Client: The target is a bacterial polymerase nucleotidyl transferase domain-containing protein: MDRARTLKLLREHMPTLTDEYGVRSLALFGSMSRDEARDDSDIDILVSFDGPATSARYFGAQFYLEDLLGHAVDLVTDKALRPELKVYVEREALSV

The starting binder is a nanobody: QVQLVESGGALVQPGGSLRLSCAASGFTDSLNAGRWYRQAPGKEREWVAAISPRTGRPTYEDSVKGRFTISRDDARNTVYLQMNSLKPEDTAVYYCAAQTPEEDDDGEVTDVYFHWGQGTQVTVSS

Modelled complex:
């Protein structure tokens, strides 16, 4: 699945992610954001929630995204993003 | 505590079949043990297949689509990988994986631990 198709699917499904799991924003980063994803790579997605990132919200959103995209998803919150990687991720992230 | 035990790896000829099993213990509702990875010598561990705990829908890396089938038996806490039409490039140690959350004092997920078994060796050689 290429970058354009991935962004389209994510944008189309944002209302459900918001309503069901409290997702405030998503962004692609990593190889998918550069349109260089390999089939054996996880899709890297940065997420923020409108409240606490509880296990129910986190895994609910992750599993929904995996079903939607048909591929493993590496879901990362701001708290989980290591400081040394923040600048790198912010430079390449594509907002949904 | 989560433990994962893979079995079923063997030496097979090209075109052969194997069924891998992953027995999980310590499984909880938040555990996602429906993932298979593999690691060939000198390469990074790579994703192979997953089965959604939400819907039961399988997903596969492109090179194994149509040849591999992932399934799960919730009553036995076991995930399977049926591998058909095996090729030499499928040679690897196969791992099943499970996720558990790390939460901060506010109950927010701050990290996800991947739990791995010891792996089971699959060798496809003529």
């Amino acid at each position: 699945m290429d970058r354009a198709r991935t962004l389209k699917l994510l944008r189309e499904h944002m209302p459900t992610l918001t309503d069901e799991y409290g997702v405030r924003s998503l962004a692609l980063f990593g190889s998918m954001s550069r349109d260089e994803a390999r089939d054996d790579s996880d899709i890297d997605i940065l997420v923020s929630f409108d409240g606490p990132a509880t296990s129910a919200r986190y895994f609910g959103a992750q599993f929904y995204l995996e079903d939607l995209l048909g591929h493993a998803v590496d879901l990362v919150t701001d708290k989980a993003l290591r400081p040394e990687l923040k600048v790198y991720v912010e430079r390449e992230a594509l907002s949904v | 505590q989560v433990q994962l035990v893979e079995s079923g790896g063997a030496l097979v000829q090209p075109g052969g079949s194997l069924r891998l099993s992953c027995a999980a213990s310590g499984f909880t509702d938040s555990l996602n043990a429906g993932r298979w990875y593999r690691q060939a010598p000198g390469k990074e561990r790579e994703w192979v297949a997953a089965i959604s705990p939400r819907t039961g829908r399988p997903t596969y890396e492109d090179s194994v689509k149509g040849r591999f089938t992932i399934s799960r038996d919730d009553a036995r806490n076991t995930v399977y990988l049926q591998m058909n039409s095996l090729k030499p490039e499928d040679t690897a140690v196969y791992y099943c994986a499970a996720q558990t959350p790390e939460e901060d004092d506010d109950g927010e997920v701050t990290d996800v631990y991947f739990h791995w078994g010891q792996g089971t060796q699959v060798t496809v050689s003529s």

Where do they meet?

Consultant: On a mostly helical surface. Numbering each chain sequentially, the binder's CDR3 lies against target Ser55, Tyr58, Phe59 and Lys79, its CDR2 meets target Phe63, and its Arg35 forms a salt bridge with target Glu66. All structures and binding effects here are computed, not measured.

Client: Binder Ser52, in CDR2, has no steady contact. How does S52A affect the favourability of binding?

Consultant: It is predicted to go up, so this variant becomes the parent, the design that takes the next substitution. Ala52 rests against target Phe63, whose ring probably suits a methyl group better than a hydroxyl.

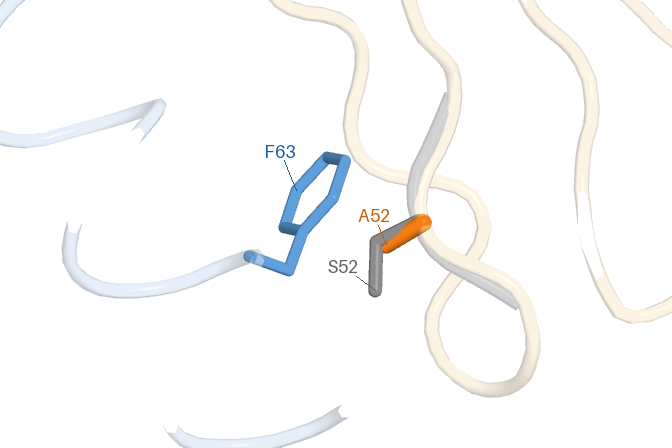
S52A beside target Phe63, with the old binder overlaid on the new pose, the old side chain gray, the new orange and the target blue. The close-ups each come from a single predicted structure, whose polar contacts are dashed; the text counts only contacts that most of the models share.

Client: Binder Ile51 only grazes target Phe63. What consequence does I51V have?

Consultant: None is predicted, and the parent stays. Valine grazes the same ring, suggesting that isoleucine's extra carbon adds little.

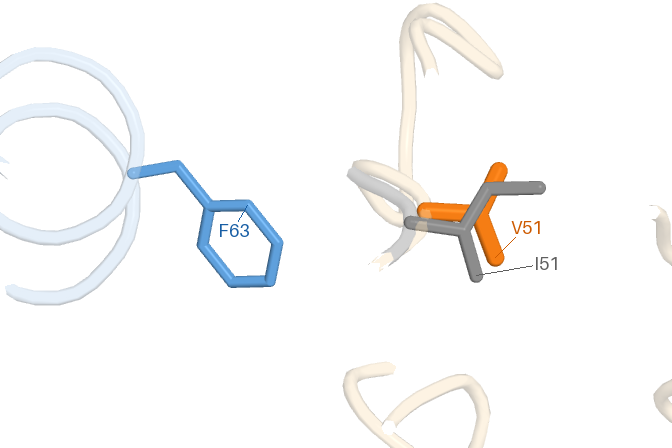
I51V with target Phe63.

Client: Binder Ala50 sits against target Phe63. Does A50W leave binding better or worse?

Consultant: Worse, by prediction, so Ala50 stays. The variant has no reliably modelled placement, but tryptophan is probably too bulky for the space alanine occupies.

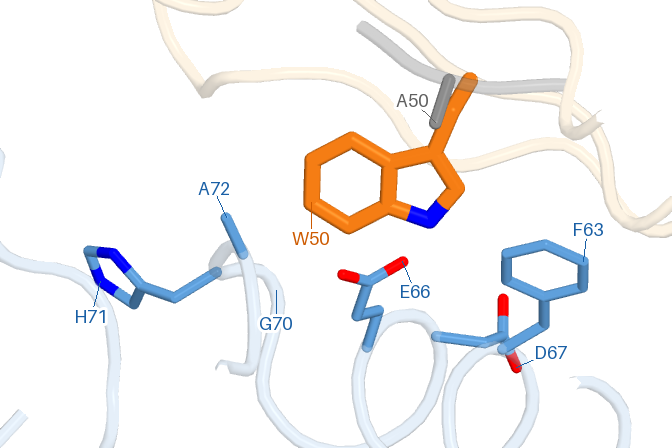
A50W among target Phe63, Glu66, Asp67 and His71.

Client: The parent's Ala52 touches target Phe63. What does A52Y do to the favourability of binding?

Consultant: It is essentially unaffected in the prediction, and alanine remains. Tyrosine reaches target Gly60 as well as Phe63, while binder Trp47 loses target Gly70. There seems to be room for a ring here, without any net benefit.

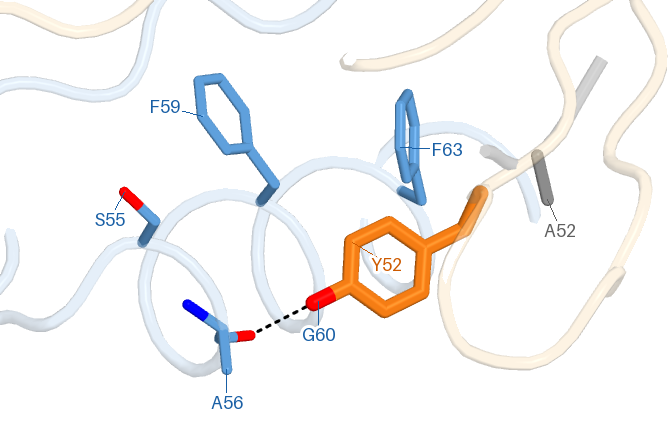
A52Y with target Phe59, Gly60 and Phe63.

Client: In CDR3, binder Pro101 lies against target Phe59. What follows from P101F?

Consultant: Predicted binding is about unchanged, so proline stays. Phenylalanine touches target Ser55 and Phe59, but binder Glu44, Glu103 and Thr110 lose their respective contacts with target Arg38, Ser55 and Lys79. Gains and losses may cancel.

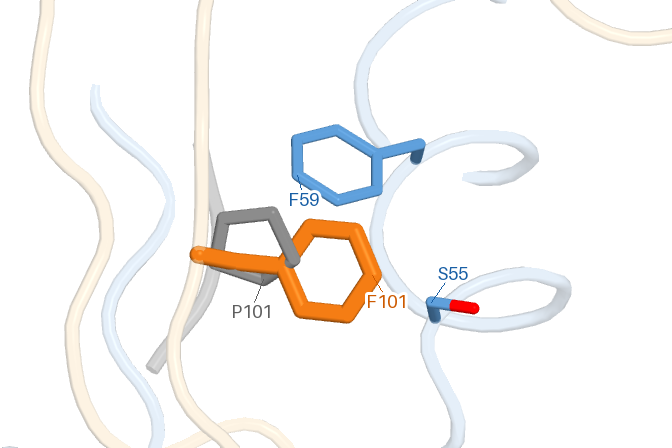
P101F beside target Ser55 and Phe59.

Client: Binder Asp104 forms a salt bridge with target Lys79. Is D104N better or worse than the parent?

Consultant: Neither; modelled binding is about equal, and Asp104 stays. Asparagine makes no lasting contact. The bridge may be dispensable because binder Glu108 also pairs with that lysine.

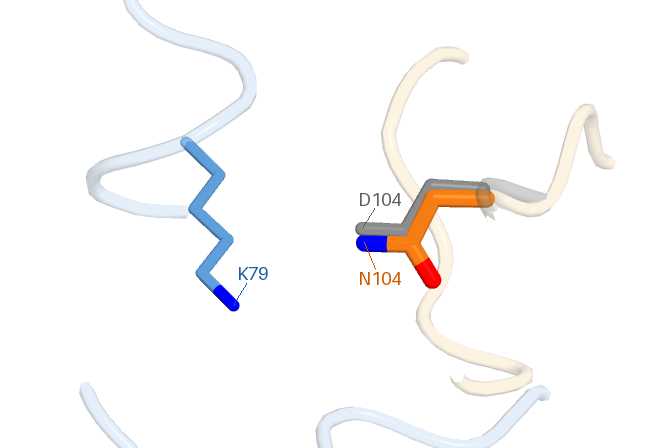
D104N with target Lys79.

Client: Binder Val109 touches target Ser55 and Tyr58, and shares a backbone-to-backbone hydrogen bond with target Ala53. How does favourability respond to V109P?

Consultant: It is predicted to fall sharply, so valine stays. No dependable bound arrangement emerges. Proline lacks an amide hydrogen and restricts the backbone, so it probably disrupts the pairing between the chains.

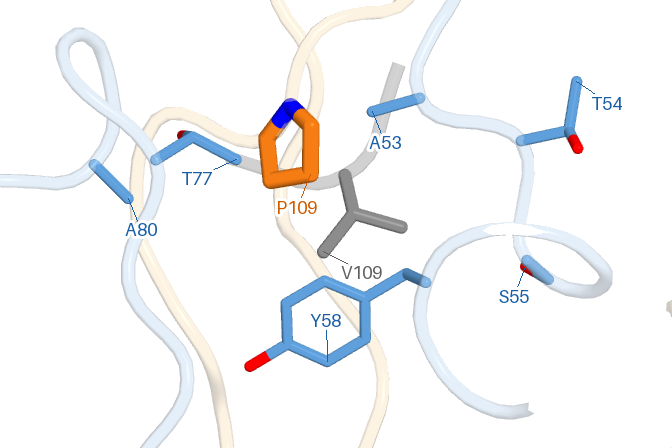
V109P among target Ala53, Ser55, Tyr58 and Thr77.

Client: Binder Leu31, in CDR1, has no consistent target partner. What does L31N mean for binding?

Consultant: Predicted binding becomes much stronger, making this the parent. Asn31 only brushes target Ser55 and Phe59, but binder Ala33 and Pro53 now meet that Phe59, and binder Arg57 hydrogen-bonds to target Tyr21. Binder Trp47 and Val112 lose contact with target Gly70 and Phe59, respectively. A smaller, polar residue may let the neighbouring loops settle more snugly.

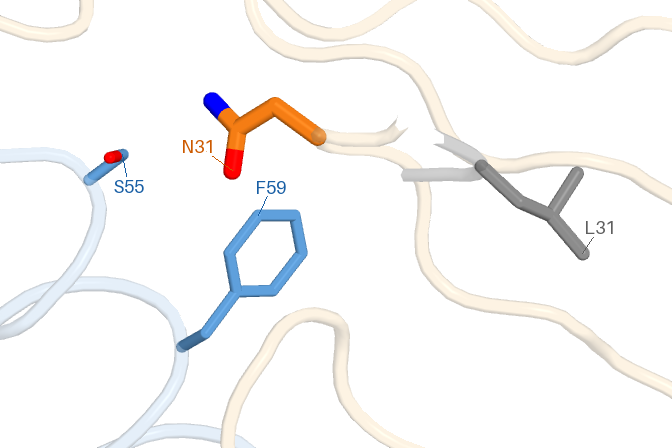
L31N near target Ser55 and Phe59, with the old binder overlaid on the new pose.

Client: Binder Asp111, in CDR3, also lacks a steady contact. Does D111G bind better or worse?

Consultant: Far worse, according to the prediction, so aspartate stays. Glycine has no steady contact either. Binder Pro53 gains target Phe63, but binder Arg57 loses its hold on target Tyr21, Phe63 and Tyr64. Local contacts don't explain this; perhaps glycine loosens CDR3 and shifts the whole binder.

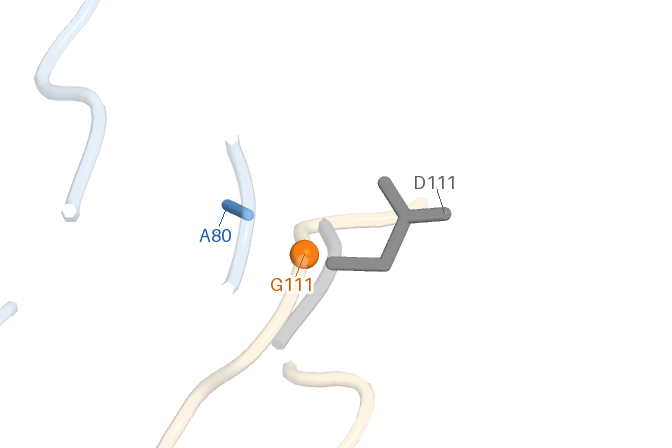
D111G with target Ala80.

Client: Binder Thr59, in CDR2, nestles against target Phe63, Glu66 and Asp67. How is favourability affected by T59F?

Consultant: It drops steeply in the prediction, and threonine is kept. The variant cannot be placed with confidence. A large nonpolar ring probably fits poorly beside those acidic side chains.

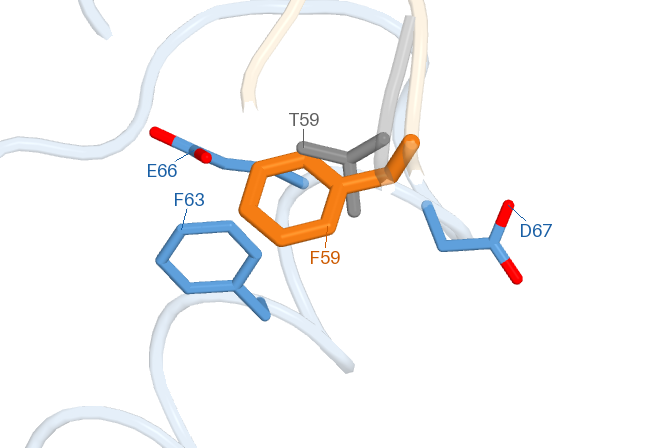
T59F overlaid on the parent's pose, with target Phe63, Glu66 and Asp67.

Client: Binder Glu103 hydrogen-bonds to target Ser55. What is the consequence of E103L?

Consultant: Binding is expected to become much weaker, so glutamate stays. Leucine hardly reaches that serine, binder Arg57 loses target Tyr21 and Phe63, and binder Thr59 loses its packing against target Glu66. P101F loses the same serine bond without a net penalty, so the wider disturbance or the missing charge may matter more.

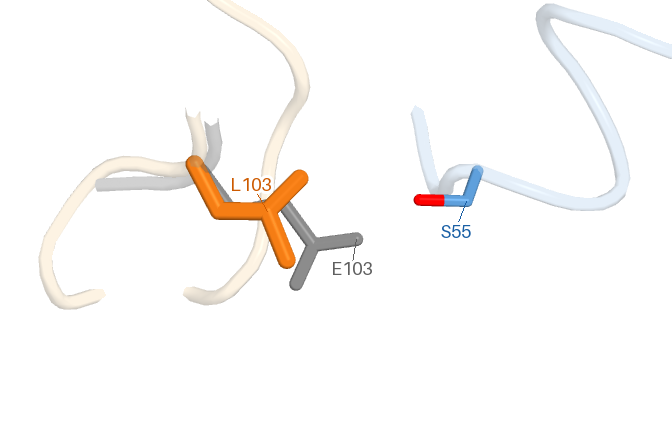
E103L beside target Ser55.

Client: Binder Val112 leans on target Tyr58. Tell me whether V112I leaves binding better or worse.

Consultant: Better, as modelled, and it becomes the parent. Isoleucine meets the same tyrosine, although binder Glu108 and Val109 lose packing against target Ala53 and Tyr58, respectively. The larger side chain may fill the space beside the ring more completely.

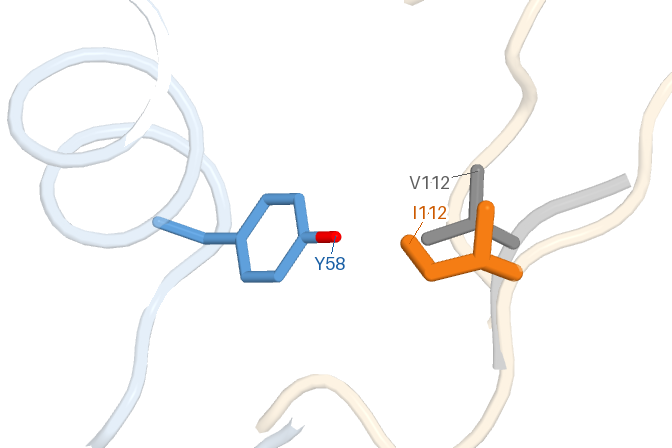
V112I with target Tyr58.

Client: Binder Thr110 rests against target Lys79. Does T110V change how favourable binding is?

Consultant: Not appreciably in the prediction, so threonine stays. Valine keeps that contact, and the packing lost with V112I returns. The two residues are similar in shape, which suggests the hydroxyl matters little.

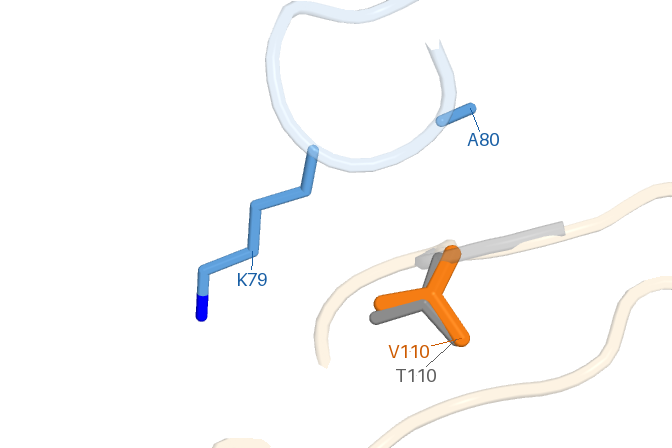
T110V with target Lys79 and Ala80.

Client: Binder Pro58, in CDR2, makes no regular contact. What effect does P58T have?

Consultant: Computed binding is about the same, and the parent stands. Threonine also stays clear of the target. Binder Glu46 is no longer close to the like charge of target Asp40, with no evident benefit.

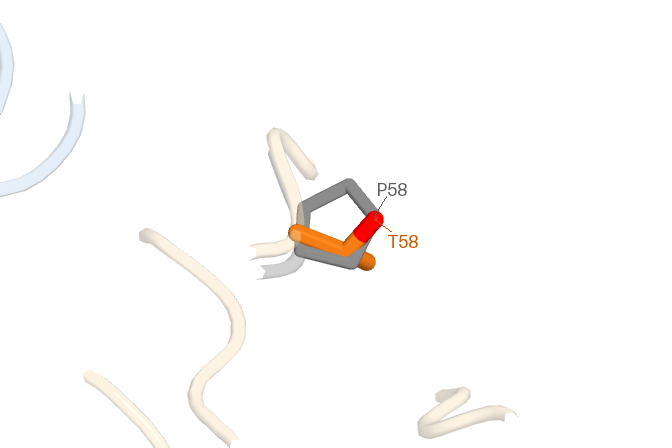
P58T, with no target residue near enough to draw.

Client: Binder Gln99, in CDR3, lies against target Phe59 and hydrogen-bonds to target Gln62. Is binding better or worse with Q99L?

Consultant: It is predicted to be far worse, so glutamine stays. Leucine still touches the ring, and binder Val109 and Ile112 gain aromatic contacts. But the bond to target Gln62 disappears, as do those from binder Asn31 to target Ser55 and binder Thr59 to target Glu66. Extra nonpolar contact apparently cannot replace these hydrogen bonds.

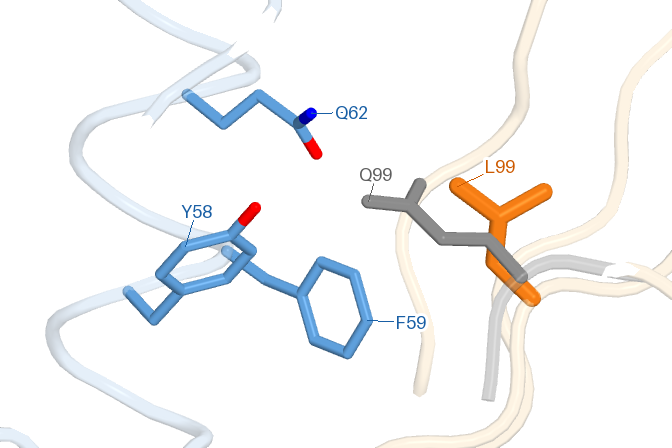
Q99L among target Tyr58, Phe59 and Gln62.

Client: Binder Arg57 hydrogen-bonds to target Tyr21, lies along target Phe63 and Tyr64, and forms a salt bridge with target Asp67. What does R57V do to binding?

Consultant: Predicted binding becomes weaker, and arginine is kept. Valine only skims target Phe63, binder Thr59 loses target Glu66, and binder Val109 loses a backbone hydrogen bond to target Thr77. Valine presumably lacks the reach and charge this patch suits.

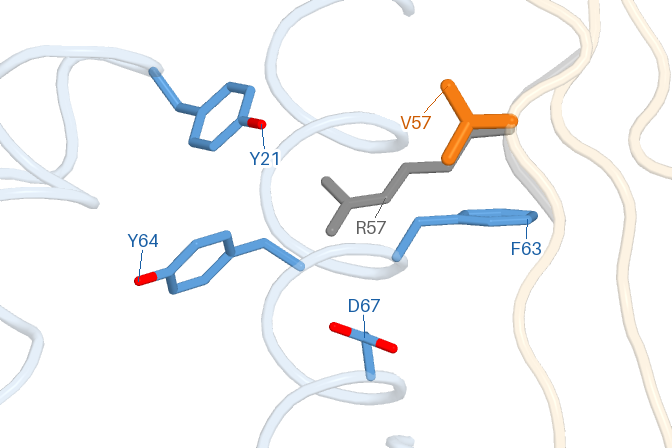
R57V with target Tyr21, Phe63, Tyr64 and Asp67.

Client: Which design ranks highest overall?

Consultant: S52A/L31N/V112I, which has a confidently modelled interface and is predicted to bind far better than the start: QVQLVESGGALVQPGGSLRLSCAASGFTDSNNAGRWYRQAPGKEREWVAAIAPRTGRPTYEDSVKGRFTISRDDARNTVYLQMNSLKPEDTAVYYCAAQTPEEDDDGEVTDIYFHWGQGTQVTVSS

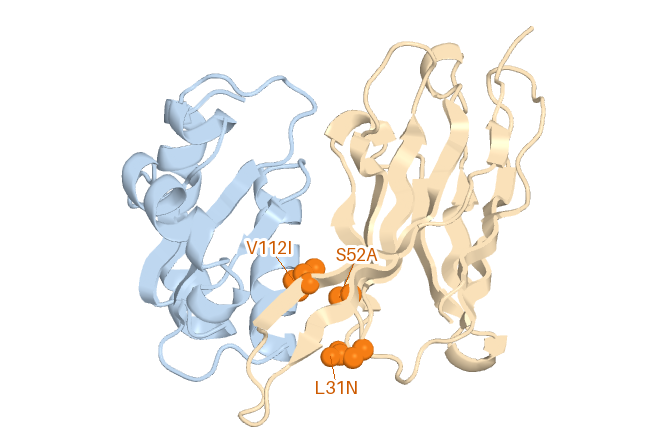
The final complex, with the target pale blue, the binder pale orange and the S52A/L31N/V112I side chains as orange spheres.

Client: So what does this target want from a binder?

Consultant: The predictions favor close packing on target Tyr58, Phe59 and Phe63, surrounded by well-placed polar groups. On the binder, that means alanine at 50, alanine or tyrosine rather than serine at 52, and isoleucine at 112. Binder Arg57 and Thr59 suit the patch around target Glu66 and Asp67, binder Gln99 bonds to target Gln62, and binder Asn31 and Glu103 both bond to target Ser55 in the final model. Keep binder Val109 for its backbone pairing, and Asp111 despite its lack of steady contact.

Binder positions 51, 58, 101, 104 and 110 tolerate the substitutions tried, without predicted gain. The predictions argue against bulky rings at 50 and 59, proline at 109, glycine at 111, and aliphatic side chains in place of the polar ones at 31, 57, 99 and 103.